# A nanobody against the strands and loops of a bacterial 2Fe-2S protein

The surface we will be looking at is a patch of short strands and their neighbouring loops, where valines and prolines lie among charged side chains. It belongs to a bacterial 2Fe-2S iron-sulfur cluster binding domain-containing protein, of which this sequence may be a single domain.

The target: MAEDPGPPDSFVVELARSGRQVRVAADTTILQALLAVEPVDFQCLRGECGTCVQRVVAGTPAHRDTVLSPRAKAANKRIAICVSRSRTPVLVLDL

The starting nanobody: QVQLQESGGGLVQPGGSLRLSCAASGSSFSPDAMGWYRQTPGNQRELVATITDDGIILYADSLKGRFTISRENAENTVYLQMNSLKPEDTAIYYCKYLEIISLYESASYWGQGTQVTVSS

Predicted structure:
């Protein structure tokens, strides 16, 4: 078998407002994982209109969106939770 | 293993002040975030304040500037100055510590909690 290329694409999201942690499985978006454990009132579920952009308190996003500017992506202070993931094992969001 | 030492809680009258401290030891790295949460019986734990190593400070919206978080970088210690205390501030206050060590490893710790009671 070829050498494994890296870690599993799952990670933990910590909700800063409660300290609760939610695991985001490899086949699940951050938005889906949050909606599964608590009702969240988001209008856009497709990552195309920017309404799913959330503030990052700690950790580093893996950006996959087409909404944030290159400068905003480089700053790593915002994330589109409907499509983007995490480069770090924990991502802390201002939720 | 990181160990958290909380202090500064106790009984105080309404309108009074307390200063909580939380010192972290046992790690060669600075924490990415430290902060305070509080909990009353039968309720979920809620944010009081968080401060990050790059200067982000986040407060619970309801505190309206009555509480101030600060950090002593040399000692990995955070402080929570609590002014104008009200009976609804009565809770167990927990220190929270987060360390992101690498792309594959992080560590998170909670203190044992310190009781703050605001009562006449």
């Amino acid at each position: 078998m070829a050498e494994d290329p890296g870690p599993p694409d799952s990670f933990v999201v910590e909700l800063a407002r409660s300290g609760r942690q939610v695991r985001v499985a490899a086949d699940t978006t951050i938005l889906q994982a949050l909606l599964a454990v608590e009702p969240v009132d988001f209008q856009c579920l497709r990552g195309e209109c920017g309404t799913c952009v959330q503030r990052v308190v700690a950790g580093t996003p893996a950006h996959r969106d087409t909404v944030l500017s290159p400068r905003a992506k480089a700053a790593n202070k915002r994330i589109a939770i409907c499509v983007s993931r995490s480069r770090t094992p924990v991502l802390v969001l201002d939720l | 293993q990181v160990q958290l030492q909380e202090s500064g809680g106790g009984l105080v009258q309404p309108g009074g002040s307390l200063r909580l401290s939380c010192a972290a030891s046992g790690s060669s790295f600075s924490p990415d975030a430290m902060g305070w949460y509080r909990q009353t019986p039968g309720n979920q734990r809620e944010l009081v304040a968080t401060i990050t190593d790059d200067g982000i400070i986040l407060y619970a919206d309801s505190l309206k500037g009555r509480f101030t978080i600060s950090r002593e970088n040399a000692e990995n210690t955070v402080y929570l100055q609590m002014n104008s205390l009200k009976p609804e501030d009565t809770a167990i206050y927990y220190c929270k510590y987060l360390e992101i060590i690498s792309l594959y490893e992080s560590a998170s710790y909670w203190g044992q909690g310190t009781q703050v009671t605001v009562s006449s």

Every structure and outcome here came from computer prediction, and nothing was measured at the bench. Residues are numbered sequentially along each chain, without an antibody numbering scheme.

At the start, the nanobody's framework residues Tyr37 and Leu47 hydrogen-bonded to the target's backbone at Ala16 and Arg17. CDR2 lay near the target's Val57, and CDR3 reached toward its Thr88. A script chose the edits, and each variant was built on and compared with the best design so far, which I will call the template.

## CDR3 and the edge of the site

We begin with S108R, at a CDR3 serine that only grazed the target's Gln21. Predicted binding came out much weaker than the template's. The variant could not be docked with any confidence, so it offered no new contacts to read. A long, charged arginine may have needed more room than the serine left.

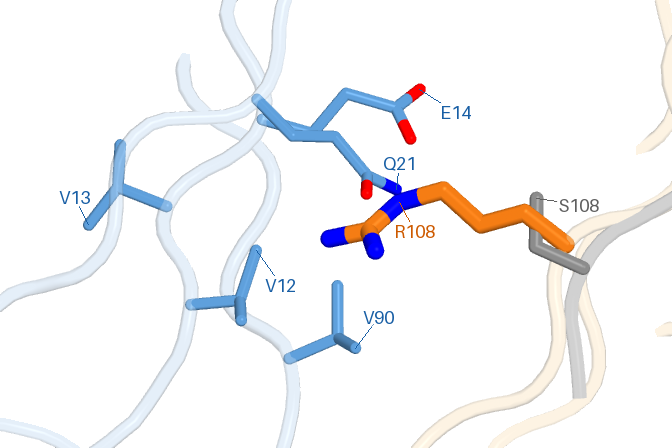
S108R laid onto the template's pose near target residues Val12, Glu14, Gln21 and Val90, with the old side chain gray, the new one orange and the target's residues blue. Throughout, dashed lines are the polar contacts of just the one model drawn; a bond that most other predictions lack is treated as absent in the text.

L98F changed a CDR3 leucine in light contact with the target's Ala58, Val90 and Val92. The prediction was a large loss, and the complex was left unresolved. Phenylalanine is hydrophobic too, so I suspect shape: a flat, rigid ring may not settle where a flexible leucine did.

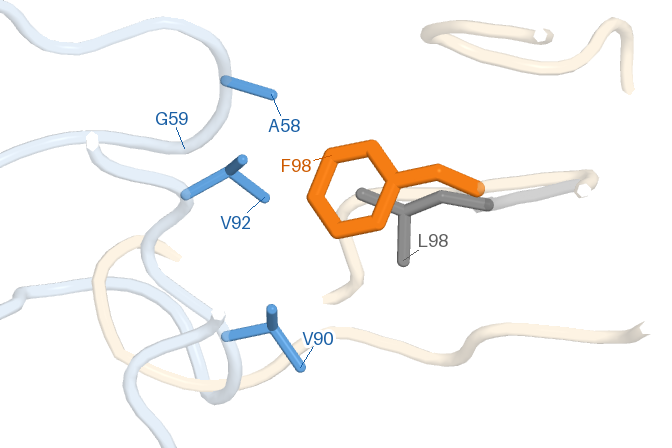
L98F laid onto the template's pose, with target residues Ala58, Gly59, Val90 and Val92.

L103V shortened a CDR3 leucine that rested against the target's Arg87. In this model, it left the nanobody about as good at binding as before, and it was not carried forward. The valine brushed the target's Arg87, Thr88 and Pro89, which suggests that leucine's closer fit had contributed little.

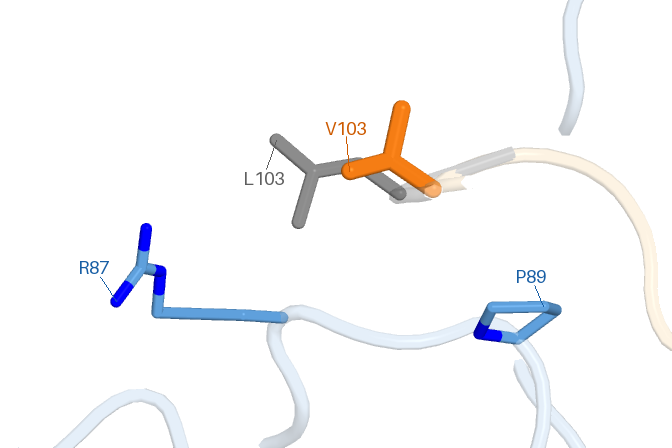
L103V beside target residues Arg87 and Pro89.

S28I/L103R/E105R combined three edits. Ser28 in CDR1 had no lasting contact, Leu103 leaned on the target's Arg87, and Glu105 in CDR3 skimmed its Pro89. This variant was predicted to engage the target far less strongly than the template, with no dependable placement. The added positive charge near the target's Arg87 might have hurt, but we cannot assign the loss to any one edit.

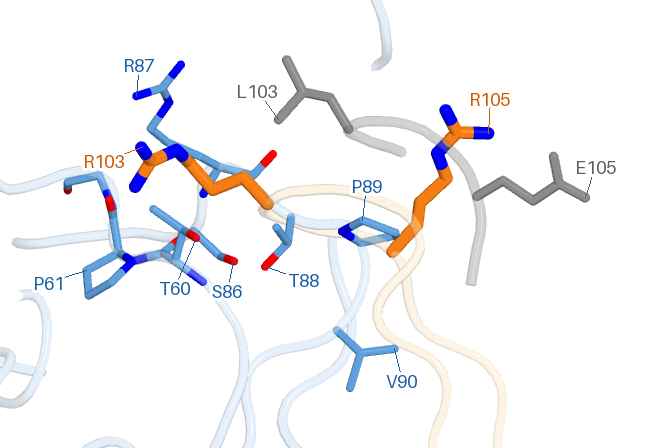
L103R/E105R laid onto the template's pose, with target residues including Ser86, Arg87, Thr88 and Pro89.

## CDR2 and the target's basic residues

Y59M replaced a CDR2 tyrosine whose backbone hydrogen-bonded to the target's Arg17. Predicted binding was essentially unchanged, so the template stayed. Methionine kept the bond, as we might expect when the main chain makes it. The salt bridge from the nanobody's Asp61 to that same arginine disappeared, apparently at little cost.

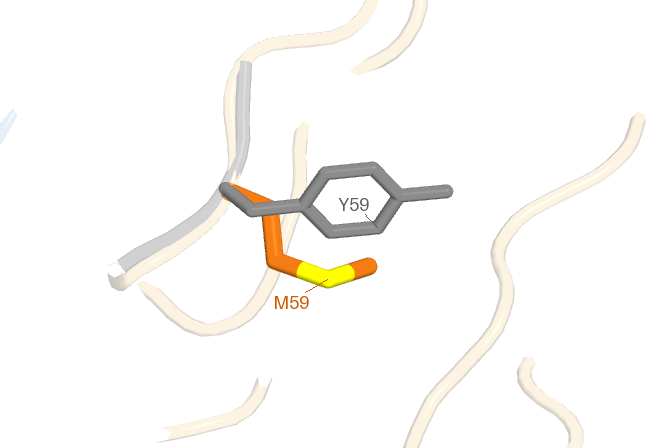
Y59M, with no target residue close enough to be drawn.

D54F changed the CDR2 aspartate that formed a salt bridge with the target's Lys77. The computed verdict was a heavy loss, and no trustworthy complex emerged. The edit both removed a charge and brought a bulky, nonpolar ring to a polar spot, and either could have been responsible.

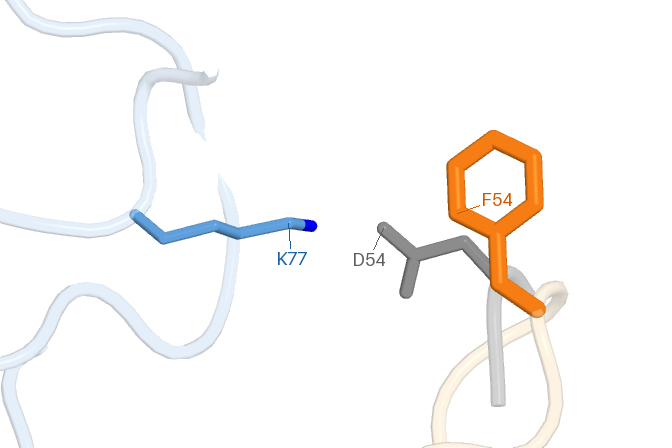
D54F laid onto the template's pose, beside the target's Lys77.

## CDR3 along Thr88 and Pro89

I100Q altered the CDR3 isoleucine that sat against the target's Thr88. In the model, it appeared to leave the nanobody much worse at binding, and its position on the target became uncertain. Glutamine's amide needs hydrogen-bond partners, and it probably made a poor substitute for a branched hydrocarbon surface.

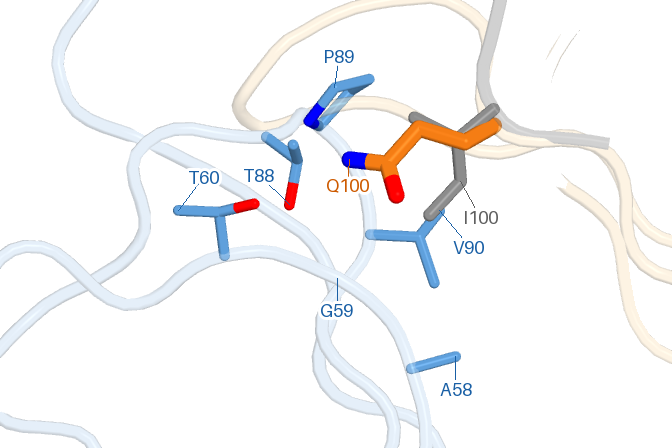
I100Q laid onto the template's pose, with target residues including Thr88, Pro89 and Val90.

Y104T replaced a CDR3 tyrosine that lightly touched the target's Pro7 and Pro89. The variant was expected to engage the target far more weakly than the template, and it found no convincing fit. Aromatic rings pair well with prolines, and threonine may have been too short to reach them, or to support the loop.

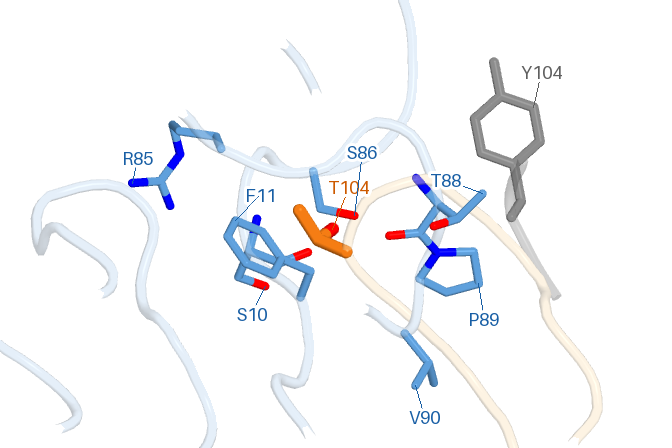
Y104T laid onto the template's pose, with target residues including Phe11, Thr88, Pro89 and Val90.

With S102K, the old CDR3 serine had only a glancing contact with the target's Pro89. Predicted binding fell sharply relative to the template, and the docking was unreliable. So faint a contact does not explain the result, although a small residue might matter to the loop's shape.

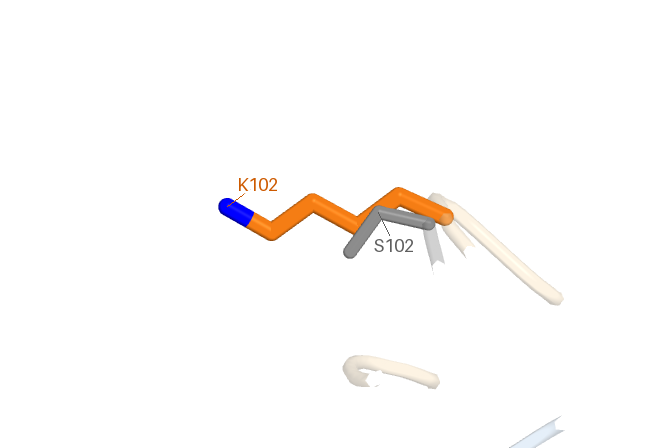
S102K, with no target residue near enough to be drawn.

K96G/I100V/E105N changed three CDR3 residues. Lys96 had formed a salt bridge with the target's Glu14, Ile100 had pressed against its Thr88, and Glu105 had just reached its Pro89. The prediction was a large loss, without a well-defined complex. Removing a charge pair, trimming a hydrophobic side chain and loosening the backbone with glycine could all have contributed, and this variant cannot separate them.

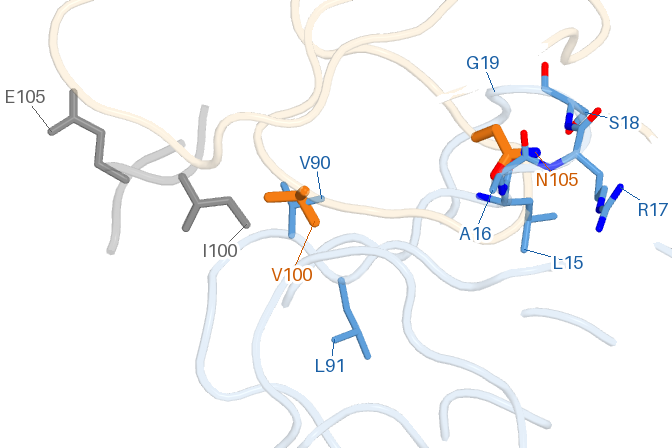
I100V/E105N laid onto the template's pose, with target residues including Ala16, Arg17, Ser18 and Val90.

## CDR1 and CDR2 around Val57

L58F enlarged a CDR2 leucine that lay against the target's Arg17 and Asp94. In this model, the nanobody became much worse at binding and could not be positioned reliably. A rigid ring may have been too bulky for the space beside those charged residues.

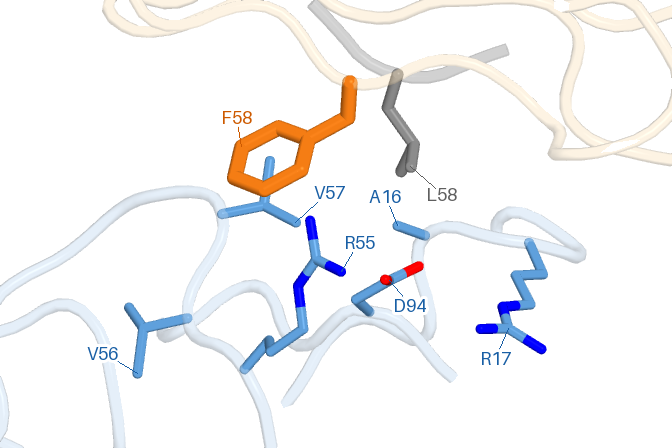
L58F among target residues Ala16, Arg17, Arg55, Val56, Val57 and Asp94.

A33L lengthened a CDR1 alanine that had no consistent contact with the target. The variant was predicted to engage the target more strongly than the template did, and it became the new template. Leucine now made light contact with the target's Val57 and Val92. It probably filled a hydrophobic gap that alanine's methyl group could not span.

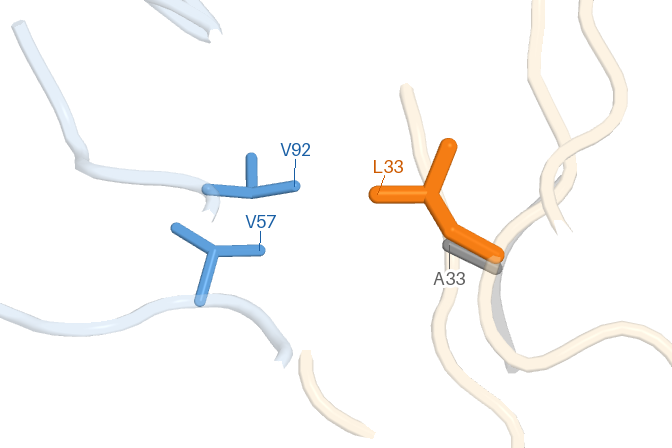
A33L beside target residues Val57 and Val92.

D32I/L58N/L103R touched all three CDRs. Asp32 had made no regular contact, Leu58 still lay against the target's Arg17 and Asp94, and Leu103 by now only brushed its Arg87, Thr88 and Pro89. Predicted binding improved, and all three edits went into the template.

Ile32 grazed the target's Ala58, Gly59 and Val90. Asn58 lightly met its Ala16, Arg55, Val57 and Asp94, while Arg103 just reached its Gly6 and Pro89. Elsewhere in the nanobody, Ile100 gained packing against the target's Pro89, and Ser106 against its Val90. Meanwhile the salt bridges from the nanobody's Asp54 and Asp61 were absent, as was the backbone bond from its Tyr59.

My reading is that the nanobody shifted toward the nonpolar patch, though no single edit can take the credit. Notice that L103R had also been part of a variant that fared badly, so its context mattered. And since the Asp54 salt bridge could go, the trouble with D54F may have owed more to the ring.

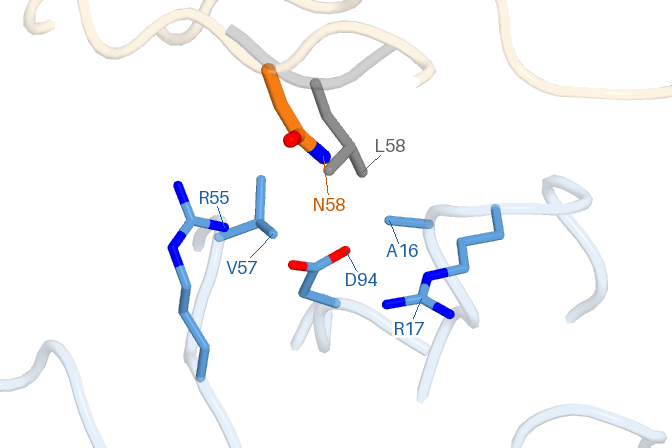
L58N among target residues Ala16, Arg17, Arg55, Val57 and Asp94.

## The CDR3 and CDR2 sides of the site

K96N changed, on its own, the CDR3 lysine paired with the target's Glu14. The computed result was a large loss, leaving no credible arrangement of the two proteins. Asparagine is shorter and neutral, so it could not replace the salt bridge. Both variants lacking this lysine fared badly, which suggests that the pair helped to hold the nanobody in place.

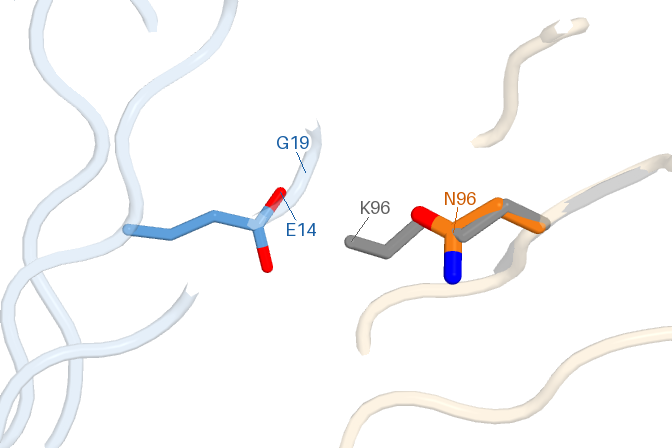
K96N laid onto the template's pose, with target residues Glu14 and Gly19.

I100V removed one carbon from the CDR3 isoleucine, which now nestled against the target's Thr88, Pro89 and Val90. In the model, this left the nanobody far worse at binding, with its placement in doubt. Taken with I100Q, it suggests that the position needed both isoleucine's hydrophobicity and its full reach.

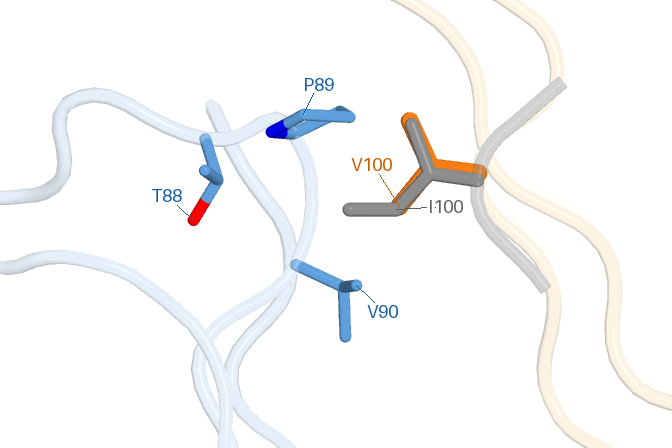
I100V beside target residues Thr88, Pro89 and Val90.

T52I replaced a CDR2 threonine in slight contact with the target's Val57 and Ala58. The variant was predicted to engage the target much less strongly than the template, and no clear binding mode appeared. The neighbours were nonpolar, so the contacts give little explanation. The extra bulk may have crowded the site, or the hydroxyl may have steadied the loop.

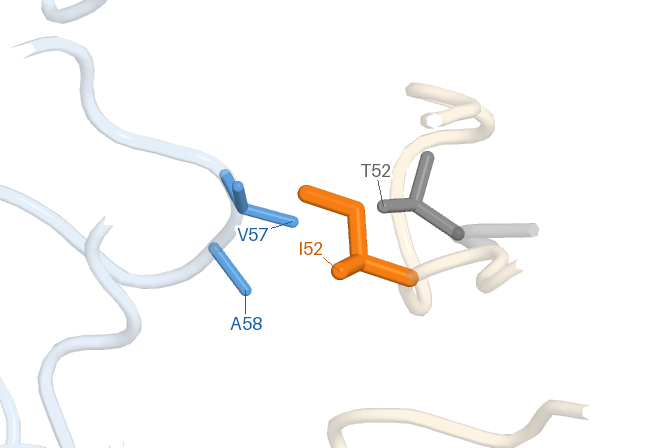
T52I beside target residues Val57 and Ala58.

S102R returned to the CDR3 serine that skimmed the target's Pro89. Predicted binding was greatly weakened, and the nanobody's location could not be pinned down. Lysine and arginine had now given the same answer on different templates. Long, positive side chains seemed unwelcome here, though the contacts did not show why.

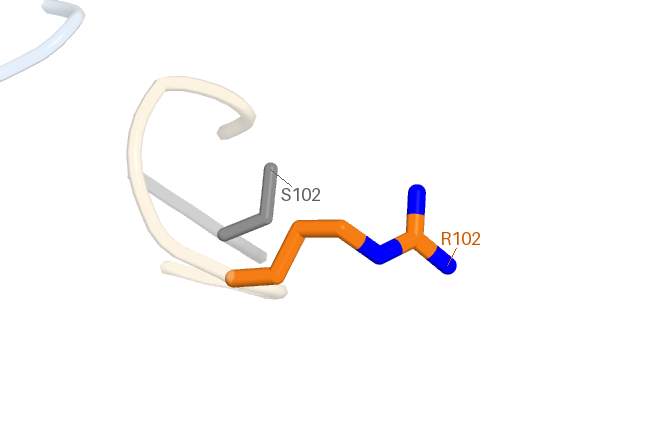
S102R, with no target residue within drawing distance.

I56R changed a CDR2 isoleucine that by this point only grazed the target's Lys77. The prediction was a gain, and the variant became the template. Arginine hydrogen-bonded to the backbone of the target's Val56 and Val57. Its long side chain can donate hydrogen bonds to exposed carbonyls, which probably turned a marginal contact into a specific one.

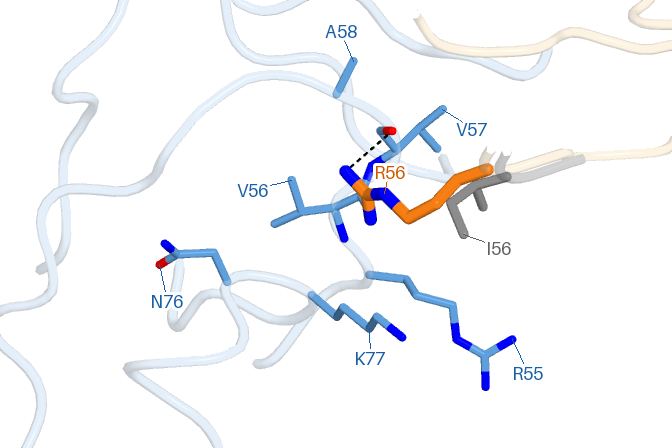
I56R with target residues Arg55, Val56, Val57, Ala58, Asn76 and Lys77.

## The whole interface

That variant was the best design overall, carrying D32I/A33L/I56R/L58N/L103R. Its predicted binding was far better than the starting nanobody's, although the modelled interface was only moderately confident.

The final nanobody: QVQLQESGGGLVQPGGSLRLSCAASGSSFSPILMGWYRQTPGNQRELVATITDDGRINYADSLKGRFTISRENAENTVYLQMNSLKPEDTAIYYCKYLEIISRYESASYWGQGTQVTVSS

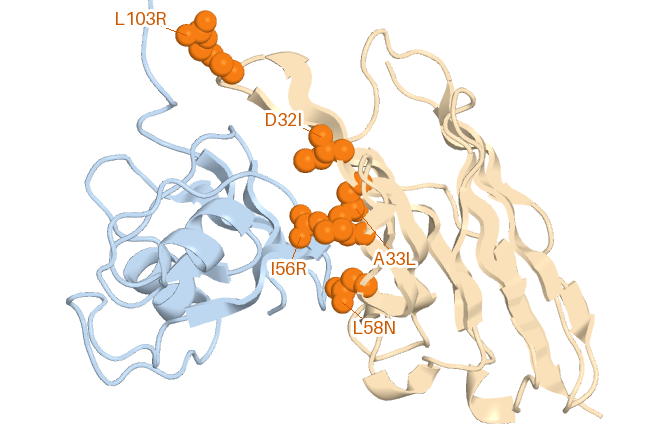
The whole final complex, with the target pale blue, the nanobody pale orange and the side chains that differ from the start as orange spheres.

So what does this target want? The predictions favor closely fitted aliphatic side chains over its nonpolar patch. In the final model, the nanobody's Leu33 met the target's Val92, Leu98 and Ser106 met its Val90, and Ile100 covered its Thr88, Pro89 and Val90. The nanobody's Tyr104 set an aromatic ring against the target's Pro8.

Around that patch, the predictions favor polar anchors: the nanobody's Lys96 paired with the target's Glu14, and its Arg56 reaching the target's backbone at Val56 and Val57. Framework residues Tyr37 and Leu47 kept their bonds to the target's Ala16 and Arg17, though they were never varied. The nanobody's Arg103 bonded to the backbone of the target's Pro5, and its Asn58 lay against the target's Val57, but these two and Ile32 were favored only as a group.

On the nanobody, the predictions argue against phenylalanine at 54, 58 or 98, isoleucine at 52, and long, positive side chains at 102 or 108. They also argue against giving up Lys96, shrinking Tyr104, or making Ile100 shorter or polar.